# Editing an antibody Fv against a YebF-like protein

The target, a YebF-like protein from Enterobacterales: MNKTGLGLAIALLTMAGLSTAAQAQEQRTAKVAQCAGLQPAEVAAQVKRDFLQNRITRWEADKKLLGTATPIAWVSPDAISGKDQVWQVPLRVRGTRLDTTYHVTLNCNSGEITYGAPQ

The starting antibody Fv: VH: QVQLVQSGAEVKKPGASVKVSCKASGYTFTSSNMFWVRQAPGQGLEWMGRIVPLNGYTKYAPRLQDRVTMTRDTSTSTVYMELSSLRSEDTAVYYCARKTYDTFEPSFYWGQGTTVTVSS VL: DVVMTQSPLSLPVTLGQPASISCKSSQSVTDIDGNSFFNWFQQRPGQSPRRLIYEASKRDSGVPDRFSGSGSGTDFTLKISRVEAEDVGVYYCMQNMHFPLTFGQGTRLEIK

In silico complex, binder last:
């Protein structure tokens, strides 16, 4: 019998790894255009625009915390780190009640963007 | 109050390595990036690189990339800069400097500097 | 690398008079939204550097209002409205838009 139980074990390991990663990203993960090849200054601009245009307008708790739907947002290019087109972006946000930081992960190969909770 | 306290002066021979420490206090260590900047005698400032204490990621100046290594130890709130294959032109004062990225509060703090002398 | 060119390199000034230092970058350090990633530092004799200005025109905490910064794109200026004795030192511009971060060569301010 062609019992390649190896295929079953490989599938189980793959599914376990994918399930864990998918759950970690699901709460504030969204899709944006792929952006491979960008420099840190361009990544900074993209994250700032995505937050202001696509995210804060939908996040009722965050609007209440900040006191506005139109906060000031800032990303310093020299603060961005990353490897393999996956960028770690500290996004500073100034509201009327609070200044805070979102730690953003942008995968420019896949277009996945993940926002951490405001810090 | 924020303090960056660097290790003491070093005298080295060409070809050796030097490792300078920078101990941070008075703020949350992982909330800011750490720069290393050096200044040769009578010369201007040269940016050497940056480490992100939160994740340990580094970015180095291309001129130094093959010889410089930056690390951090979050348990002691300390960053390290190691420069290998020393030459006489590496004689300089080496500074660590903190730049905040998680606040709109304007701050930029420098260590006291570490003199490294490379002599034959 | 972005080259930052300062002028003048030496600036003798009479106490109480204004001073002006120019810095030009070989590439724009201002983004499409008009945000400038440009800084001025002061280094007094025997001391570590100190940031005076960030984002081209914003004073760092504790910096006297006689210091002001202006400019965009590739042309930037630091002005001191009335030079005081404690202003003696070397002034450096620095850009933080492009890696590697780069400084100007410095302007030595001296009192006559």
């Amino acid at each position: 019998m062609n019992k390649t139980g190896l295929g079953l074990a490989i599938a189980l390991l793959t599914m376990a790894g994918l399930s864990t990663a998918a759950q970690a990203q699901e709460q504030r993960t969204a899709k944006v255009a792929q952006c491979a090849g960008l420099q840190p200054a361009e990544v900074a601009a993209q994250v700032k625009r995505d937050f202001l245009q696509n995210r804060i307008t939908r996040w009722e708790a965050d609007k209440k915390l900040l006191g506005t739907a139109t906060p000031i947002a800032w990303v310093s290019p020299d603060a961005i780190s990353g490897k393999d087109q996956v960028w770690q972006v500290p996004l500073r946000v100034r509201g009327t009640r609070l200044d805070t930081t979102y730690h953003v992960t942008l995968n420019c190969n896949s277009g996945e963007i993940t926002y951490g909770a405001p810090q | 109050q924020v303090q960056l306290v660097q290790s003491g002066a070093e005298v080295k021979k060409p070809g050796a390595s030097v490792k300078v420490s920078c101990k941070a206090s008075g703020y949350t260590f992982t909330s800011s990036n750490m720069f290393w900047v050096r200044q040769a005698p009578g010369q201007g400032l040269e940016w050497m690189g940056r480490i992100v204490p939160l994740n340990g990621y580094t970015k180095y100046a291309p001129r130094l990339q093959d010889r410089v290594t930056m690390t951090r130890d979050t348990s002691t709130s300390t960053v390290y800069m190691e420069l290998s294959s020393l030459r006489s032109e590496d004689t300089a004062v080496y500074y660590c400097a903190r730049k905040t990225y998680d606040t709109f509060e304007p701050s930029f703090y420098w260590g006291q500097g570490t003199t490294v002398t490379v002599s034959s | 690398d972005v080259v930052m060119t300062q002028s003048p390199l030496s600036l003798p000034v009479t106490l109480g008079q204004p001073a002006s230092i120019s810095c030009k970058s070989s590439q724009s350090v201002t983004d499409i939204d008009g945000n400038s990633f440009f800084n001025w530092f002061q280094q007094r004799p025997g001391q570590s550097p100190r940031r005076l200005i960030y984002e081209a025109s914003k004073r760092d905490s504790g910096v006297p209002d006689r210091f002001s910064g202006s400019g965009s794109g590739t042309d930037f200026t630091l002005k001191i409205s009335r030079v005081e004795a404690e202003d003696v030192g070397v002034y450096y511009c620095m850009q933080n838009m492009h890696f590697p971060l780069t400084f100007g060569q410095g302007t030595r301010l001296e009192i006559k």

The site spans target helix residues, including P77, D78 and A79, and strand residues, including W74, S81, R92 and H103. All structures and binding outcomes here are computed, not measured. Numbering is sequential along each chain, and CDRs are the antibody's binding loops. Each trial edits the incumbent, the best design so far.

## Trial 1: light-chain F to I at position 37 and F to H at position 99

Problem: F37 (CDR-L1) rests against target W74 and P77, and F99 (CDR-L3) against target P40 and D78. Are these edits harmful or helpful?

Solution: Very harmful, by prediction, so the incumbent stays. No reliable complex emerges. One or both phenyl rings may supply packing that the smaller replacements cannot.

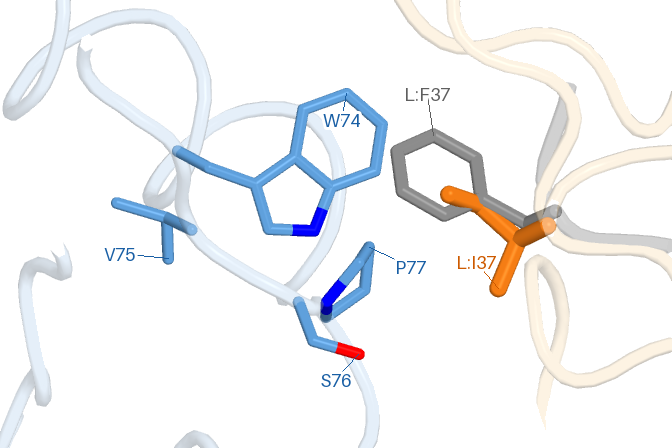
Light-chain F to I at position 37, overlaid on the incumbent's pose, with the old side chain gray, the new orange, and target residues including W74 and P77 blue. Here and below, any dashes link polar atoms that lie close in one sampled model; the discussion ignores those that don't recur across predictions.

## Trial 2: heavy-chain Y to F at position 101, light-chain E to F at position 55

Problem: Y101 (CDR-H3) touches target A79 and P90. E55 (CDR-L2) meets target W74 and forms a salt bridge with R92. What's the binding verdict?

Solution: Unfavorable: much weaker predicted binding, and neither edit is kept. The binding geometry is uncertain. A hydroxyl and a charge vanish together, so this trial cannot separate their effects.

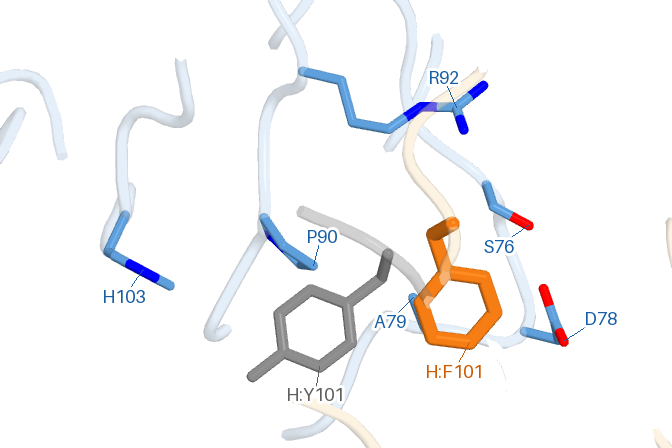
Heavy-chain Y to F at position 101, overlaid on the incumbent's pose near target A79 and P90.

## Trial 3: heavy-chain N to D at position 55 and D to A at position 102

Problem: N55 (CDR-H2) hydrogen-bonds to target S81. D102 (CDR-H3) contacts target T101, with a backbone hydrogen bond. Where does the variant land relative to the incumbent?

Solution: Far below it in predicted binding, and it is dropped. With no dependable pose, disturbed polar contacts are only a possible explanation.

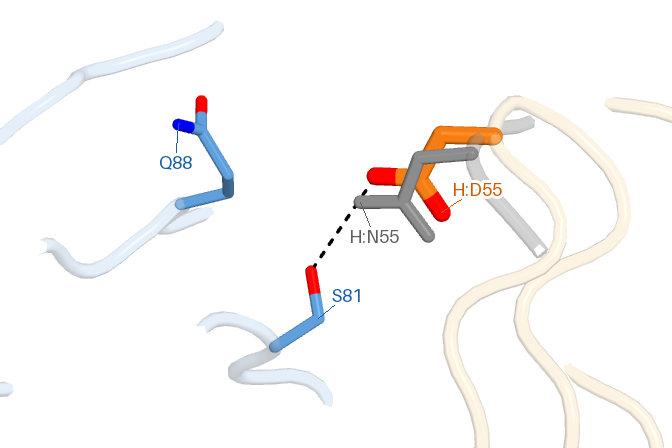
Heavy-chain N to D at position 55, near target S81 and Q88.

## Trial 4: heavy-chain F to N at position 104, light-chain N to G at position 96

Problem: F104 (CDR-H3) lies across target I72, W74, R92, V93, R94 and D99. N96 (CDR-L3) hydrogen-bonds to target D78. True or false: these edits would impair recognition?

Solution: True, predicted recognition suffers greatly, and the incumbent stands. The variant cannot be placed reliably. Asparagine probably cannot cover the ring's broad patch, and glycine offers target D78 no side chain.

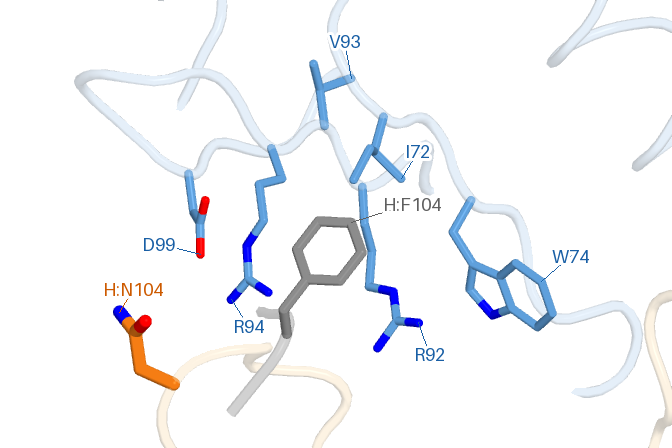
Heavy-chain F to N at position 104, overlaid on the incumbent's pose near target I72, W74 and R94.

## Trial 5: heavy-chain L to R at position 54, light-chain D to G at position 33

Problem: L54 (CDR-H2) grazes target H103, and D33 (CDR-L1) forms a salt bridge with target K48. Is the variant predicted to bind more strongly?

Solution: Yes, it is, and it becomes the incumbent. R54 settles against target H103, G33 makes no lasting contact, and light-chain E55 loses its salt bridge to target R92. Arginine's reach may outweigh the lost charge pairs, though neither edit is tested alone.

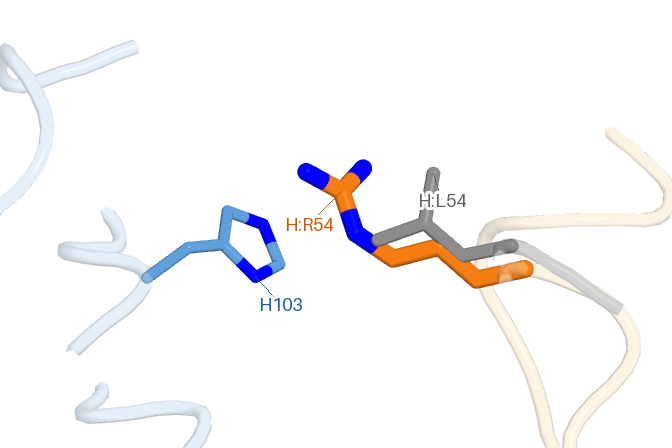
Heavy-chain L to R at position 54, near target H103.

## Trial 6: heavy-chain Y to L at position 57 and D to Y at position 102

Problem: Y57 (CDR-H2) covers target S81, G82 and K83. D102 now makes a backbone hydrogen bond to target R92. After these edits, how well does the antibody bind?

Solution: Far less well, by prediction, and both are discarded. L57 reaches only target S81, while Y102 touches target R92 and hydrogen-bonds to T101. Reduced aromatic coverage or the lost negative charge may be responsible.

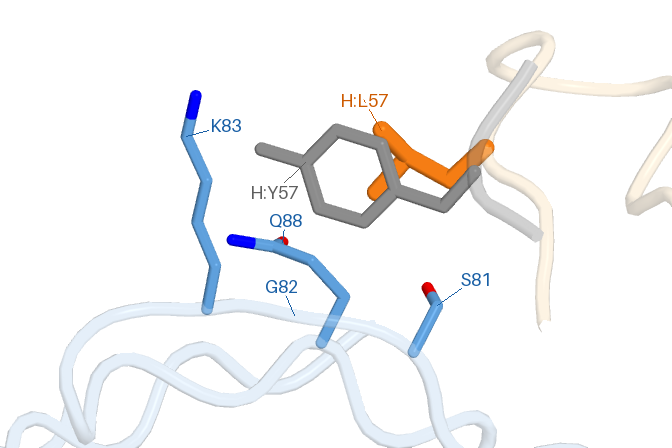
Heavy-chain Y to L at position 57, near target S81, G82 and K83.

## Trial 7: heavy-chain V to Y at position 52 and K to S at position 99

Problem: V52 (CDR-H2) brushes target S81. K99 (CDR-H3) hydrogen-bonds to target S76 and forms a salt bridge with D78. Are these edits harmful or helpful?

Solution: Severely harmful to modelled binding, so the incumbent remains. No trustworthy pose results. Serine cannot balance the charge of target D78, and tyrosine may crowd valine's space.

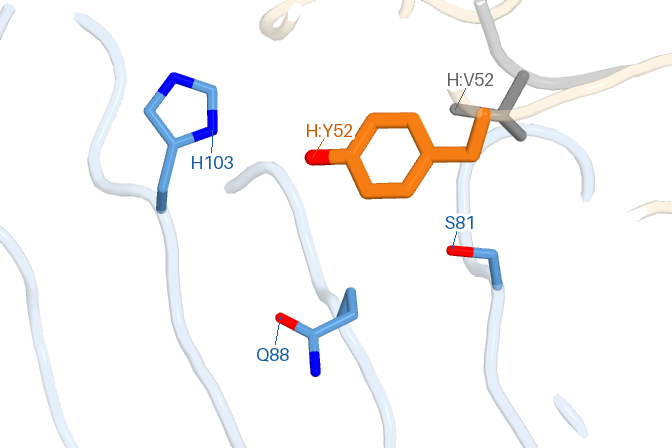
Heavy-chain V to Y at position 52, near target S81, Q88 and H103.

## Trial 8: heavy-chain Y to K at position 57, light-chain L to I at position 101

Problem: Y57 lies along target S81 to K83, and L101 (CDR-L3) touches target D78. What's the binding verdict?

Solution: Unfavorable: far weaker computed binding, and the pair is dropped. The complex is unresolved. Lysine might repel target K83, or isoleucine's earlier branching might fit poorly beside target D78.

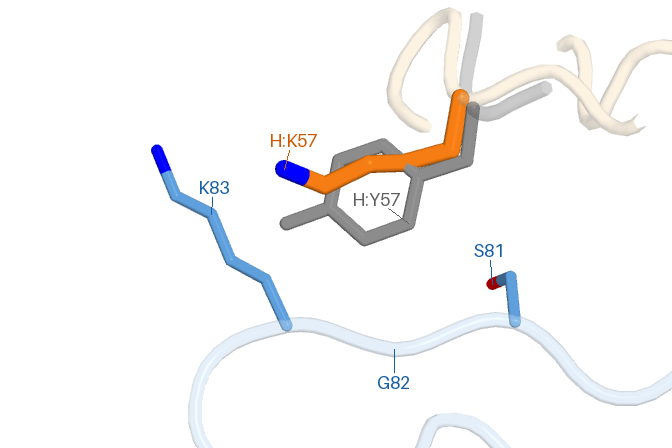
Heavy-chain Y to K at position 57, near target S81, G82 and K83.

## Trial 9: heavy-chain R to H at position 54 and Y to W at position 101

Problem: R54 leans on target H103, and Y101 on target A79 and P90. Where does this variant land relative to the incumbent?

Solution: Far below it in the predictions, so neither edit survives. Its contacts cannot be assigned. Histidine may be too short, or tryptophan too bulky.

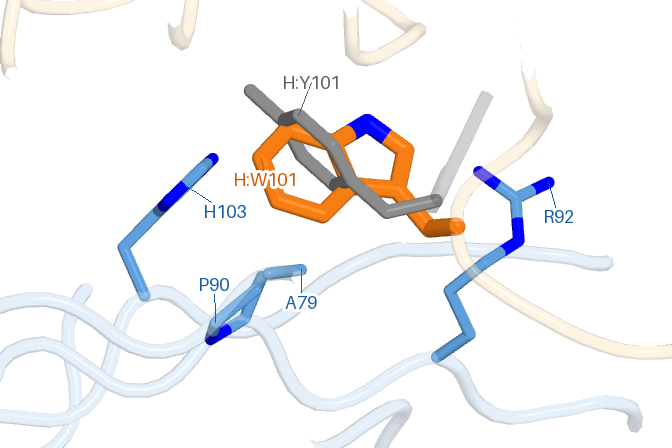
Heavy-chain Y to W at position 101, near target A79, P90 and R92.

## Trial 10: light-chain D to I at position 31 and F to Y at position 99

Problem: In the incumbent, D31 (CDR-L1) forms a salt bridge with target K48, and F99 touches target P40 and D78. True or false: these edits would impair recognition?

Solution: True, expected recognition falls sharply, and the incumbent holds. No clear binding arrangement appears. Isoleucine removes a charge pair, and tyrosine's added hydroxyl may lack room.

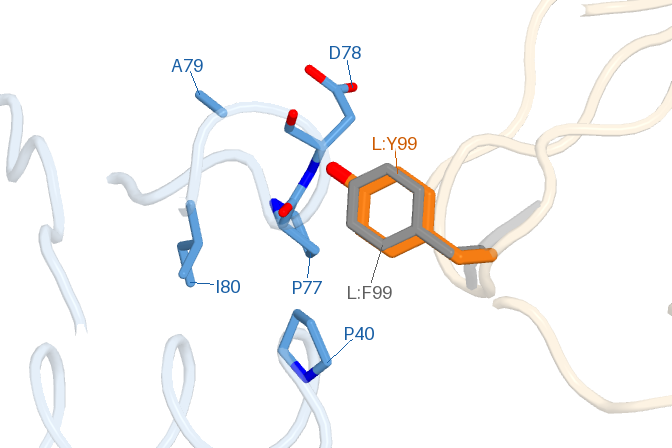
Light-chain F to Y at position 99, overlaid on the incumbent's pose near target P40 and D78.

## Trial 11: light-chain I to V at position 32

Problem: I32 (CDR-L1) has no persistent contact with the target. Is the variant predicted to bind more strongly?

Solution: Yes, predicted binding improves, making this the incumbent. V32 also lacks stable target contacts, so contacts do not explain the benefit of this smaller side chain.

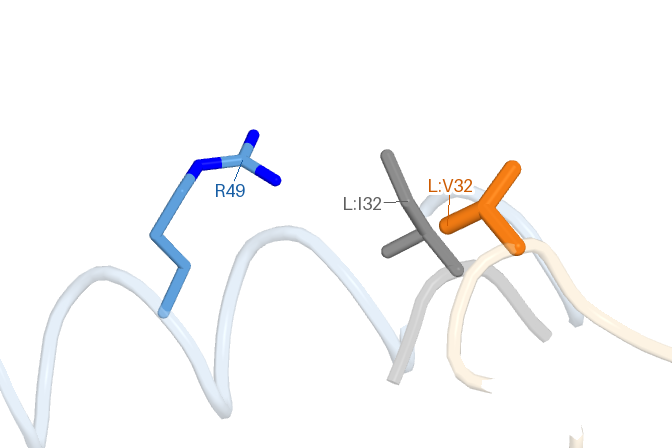
Light-chain I to V at position 32, shown with target R49.

## Trial 12: heavy-chain Y to F at position 101, light-chain A to V at position 56

Problem: Y101 now touches target A79, P90 and R92, while A56 (CDR-L2) has no regular target partner. After these edits, how well does the antibody bind?

Solution: About as well as before, by prediction, and the incumbent stays. F101 keeps the same contacts, suggesting the hydroxyl is dispensable. That points toward the light-chain E55 edit as the trouble in trial 2, although the surrounding sequence differs.

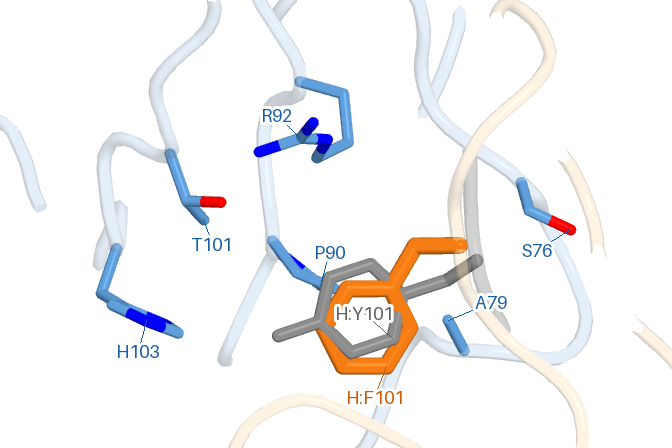
Heavy-chain Y to F at position 101, near target A79, P90 and R92.

## Trial 13: light-chain F to I at position 37 and L to G at position 101

Problem: F37 sits against target W74 and P77, and L101 against target D78. Are these edits harmful or helpful?

Solution: Very harmful to expected binding, and both are set aside. No convincing complex forms. Shrinking both side chains plausibly leaves gaps, echoing trial 1, but neither trial isolates F37.

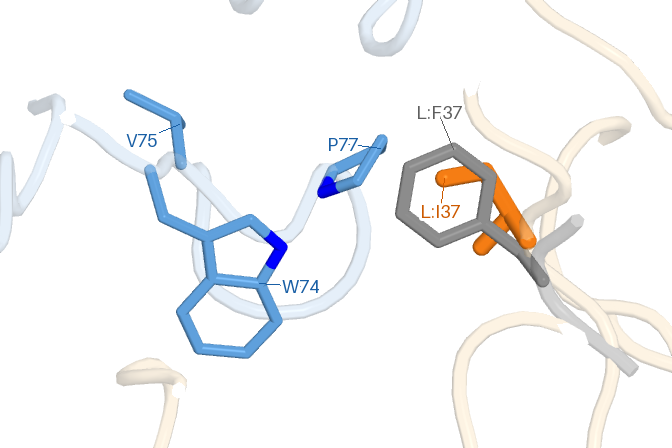
Light-chain F to I at position 37, near target W74, V75 and P77.

## Trial 14: heavy-chain T to D at position 100 and D to Y at position 102

Problem: T100 (CDR-H3) makes no consistent target contact, while D102 now forms a salt bridge with target R92. What's the binding verdict?

Solution: Unfavorable: much weaker modelled binding, leaving the incumbent in place. D100 finds no steady partner, and Y102 meets target T101 and H103 instead of R92. Heavy-chain Y101 loses target R92, and heavy-chain T103 loses target W74. The loop probably shifts, with the relocated acid unable to replace the salt bridge.

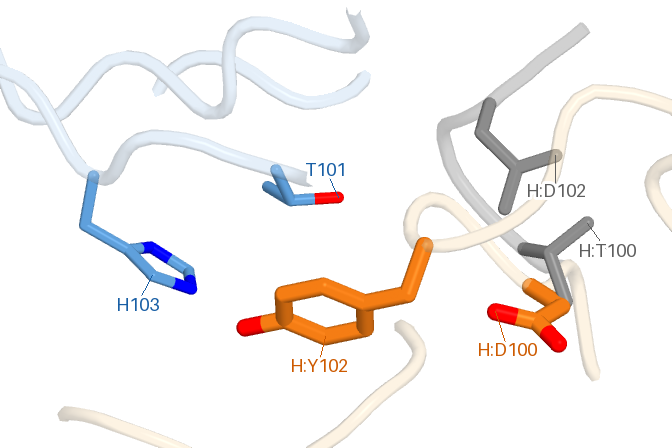
Heavy-chain T to D at position 100 and D to Y at position 102, near target T101 and H103, with the incumbent overlaid on the variant's pose.

## Trial 15: heavy-chain N to I at position 33, light-chain K to N at position 58

Problem: N33 (CDR-H1) only skims target D78 and A79, and K58 (CDR-L2) has no stable target contact. Where does the variant land relative to the incumbent?

Solution: Above it in predicted binding, and both edits carry forward. I33 nestles against target D78 and A79, N58 remains unengaged, and heavy-chain K99 regains its hydrogen bond to target S76. Fuller nonpolar packing is a plausible reason, though the light-chain edit may contribute.

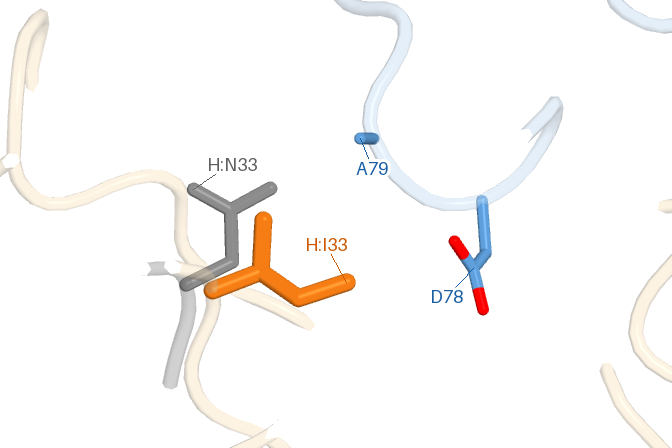
Heavy-chain N to I at position 33, near target D78 and A79.

## Trial 16: heavy-chain R to G at position 50 and Y to R at position 101

Problem: R50 (CDR-H2) hydrogen-bonds to the target backbone at D78 and I80. Y101 contacts target A79, P90 and R92. True or false: these edits would impair recognition?

Solution: True, computed recognition is far poorer, and the incumbent stands. G50 loses hold of the target, while R101 trades the ring's packing for a backbone hydrogen bond to target R92. Either loss could explain the decline.

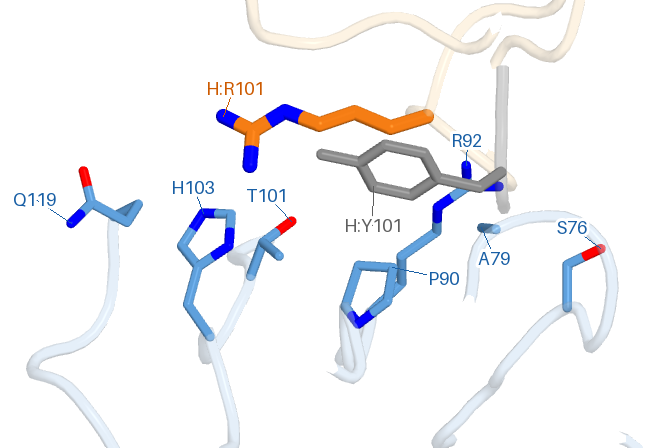
Heavy-chain Y to R at position 101, near target A79, P90 and R92.

## The final design

The best design comes from trial 15 and is predicted to bind far better than the start, with a confidently modelled interface. Its heavy-chain edits are N to I at position 33 and L to R at position 54. Its light-chain edits are I to V at position 32, D to G at position 33 and K to N at position 58.

Its sequence: VH: QVQLVQSGAEVKKPGASVKVSCKASGYTFTSSIMFWVRQAPGQGLEWMGRIVPRNGYTKYAPRLQDRVTMTRDTSTSTVYMELSSLRSEDTAVYYCARKTYDTFEPSFYWGQGTTVTVSS VL: DVVMTQSPLSLPVTLGQPASISCKSSQSVTDVGGNSFFNWFQQRPGQSPRRLIYEASNRDSGVPDRFSGSGSGTDFTLKISRVEAEDVGVYYCMQNMHFPLTFGQGTRLEIK

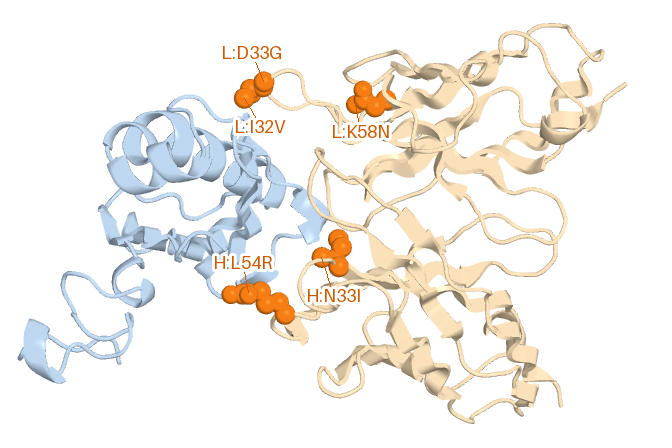
The final complex, with the target pale blue, the binder pale orange and side chains that differ from the start as orange spheres.

## What this target wants

The predictions favor surrounding target D78 with polar partners and close packing. Heavy-chain K99 supplies positive charge, heavy-chain R50 and light-chain N96 supply hydrogen bonds, and heavy-chain I33 and F35 join light-chain F99 and L101 as nonpolar neighbors.

They also favor aromatic rings: light-chain F37 on target W74 and P77, heavy-chain Y57 on target S81 and G82, heavy-chain F104 across target I72 and R92 to R94, and Y or F at heavy-chain 101 on target A79 and P90. An acid at heavy-chain 102 suits target R92, and a long arginine at heavy-chain 54 suits target H103. Valine is preferred to isoleucine at light-chain 32 without an evident contact.

Every large loss involves paired edits, so individual warnings are tentative. Still, the predictions argue against stripping target D78 of its partners, replacing interface rings with nonaromatic side chains, or adding bulk at heavy-chain 52, 101 and 102 or light-chain 55 and 99.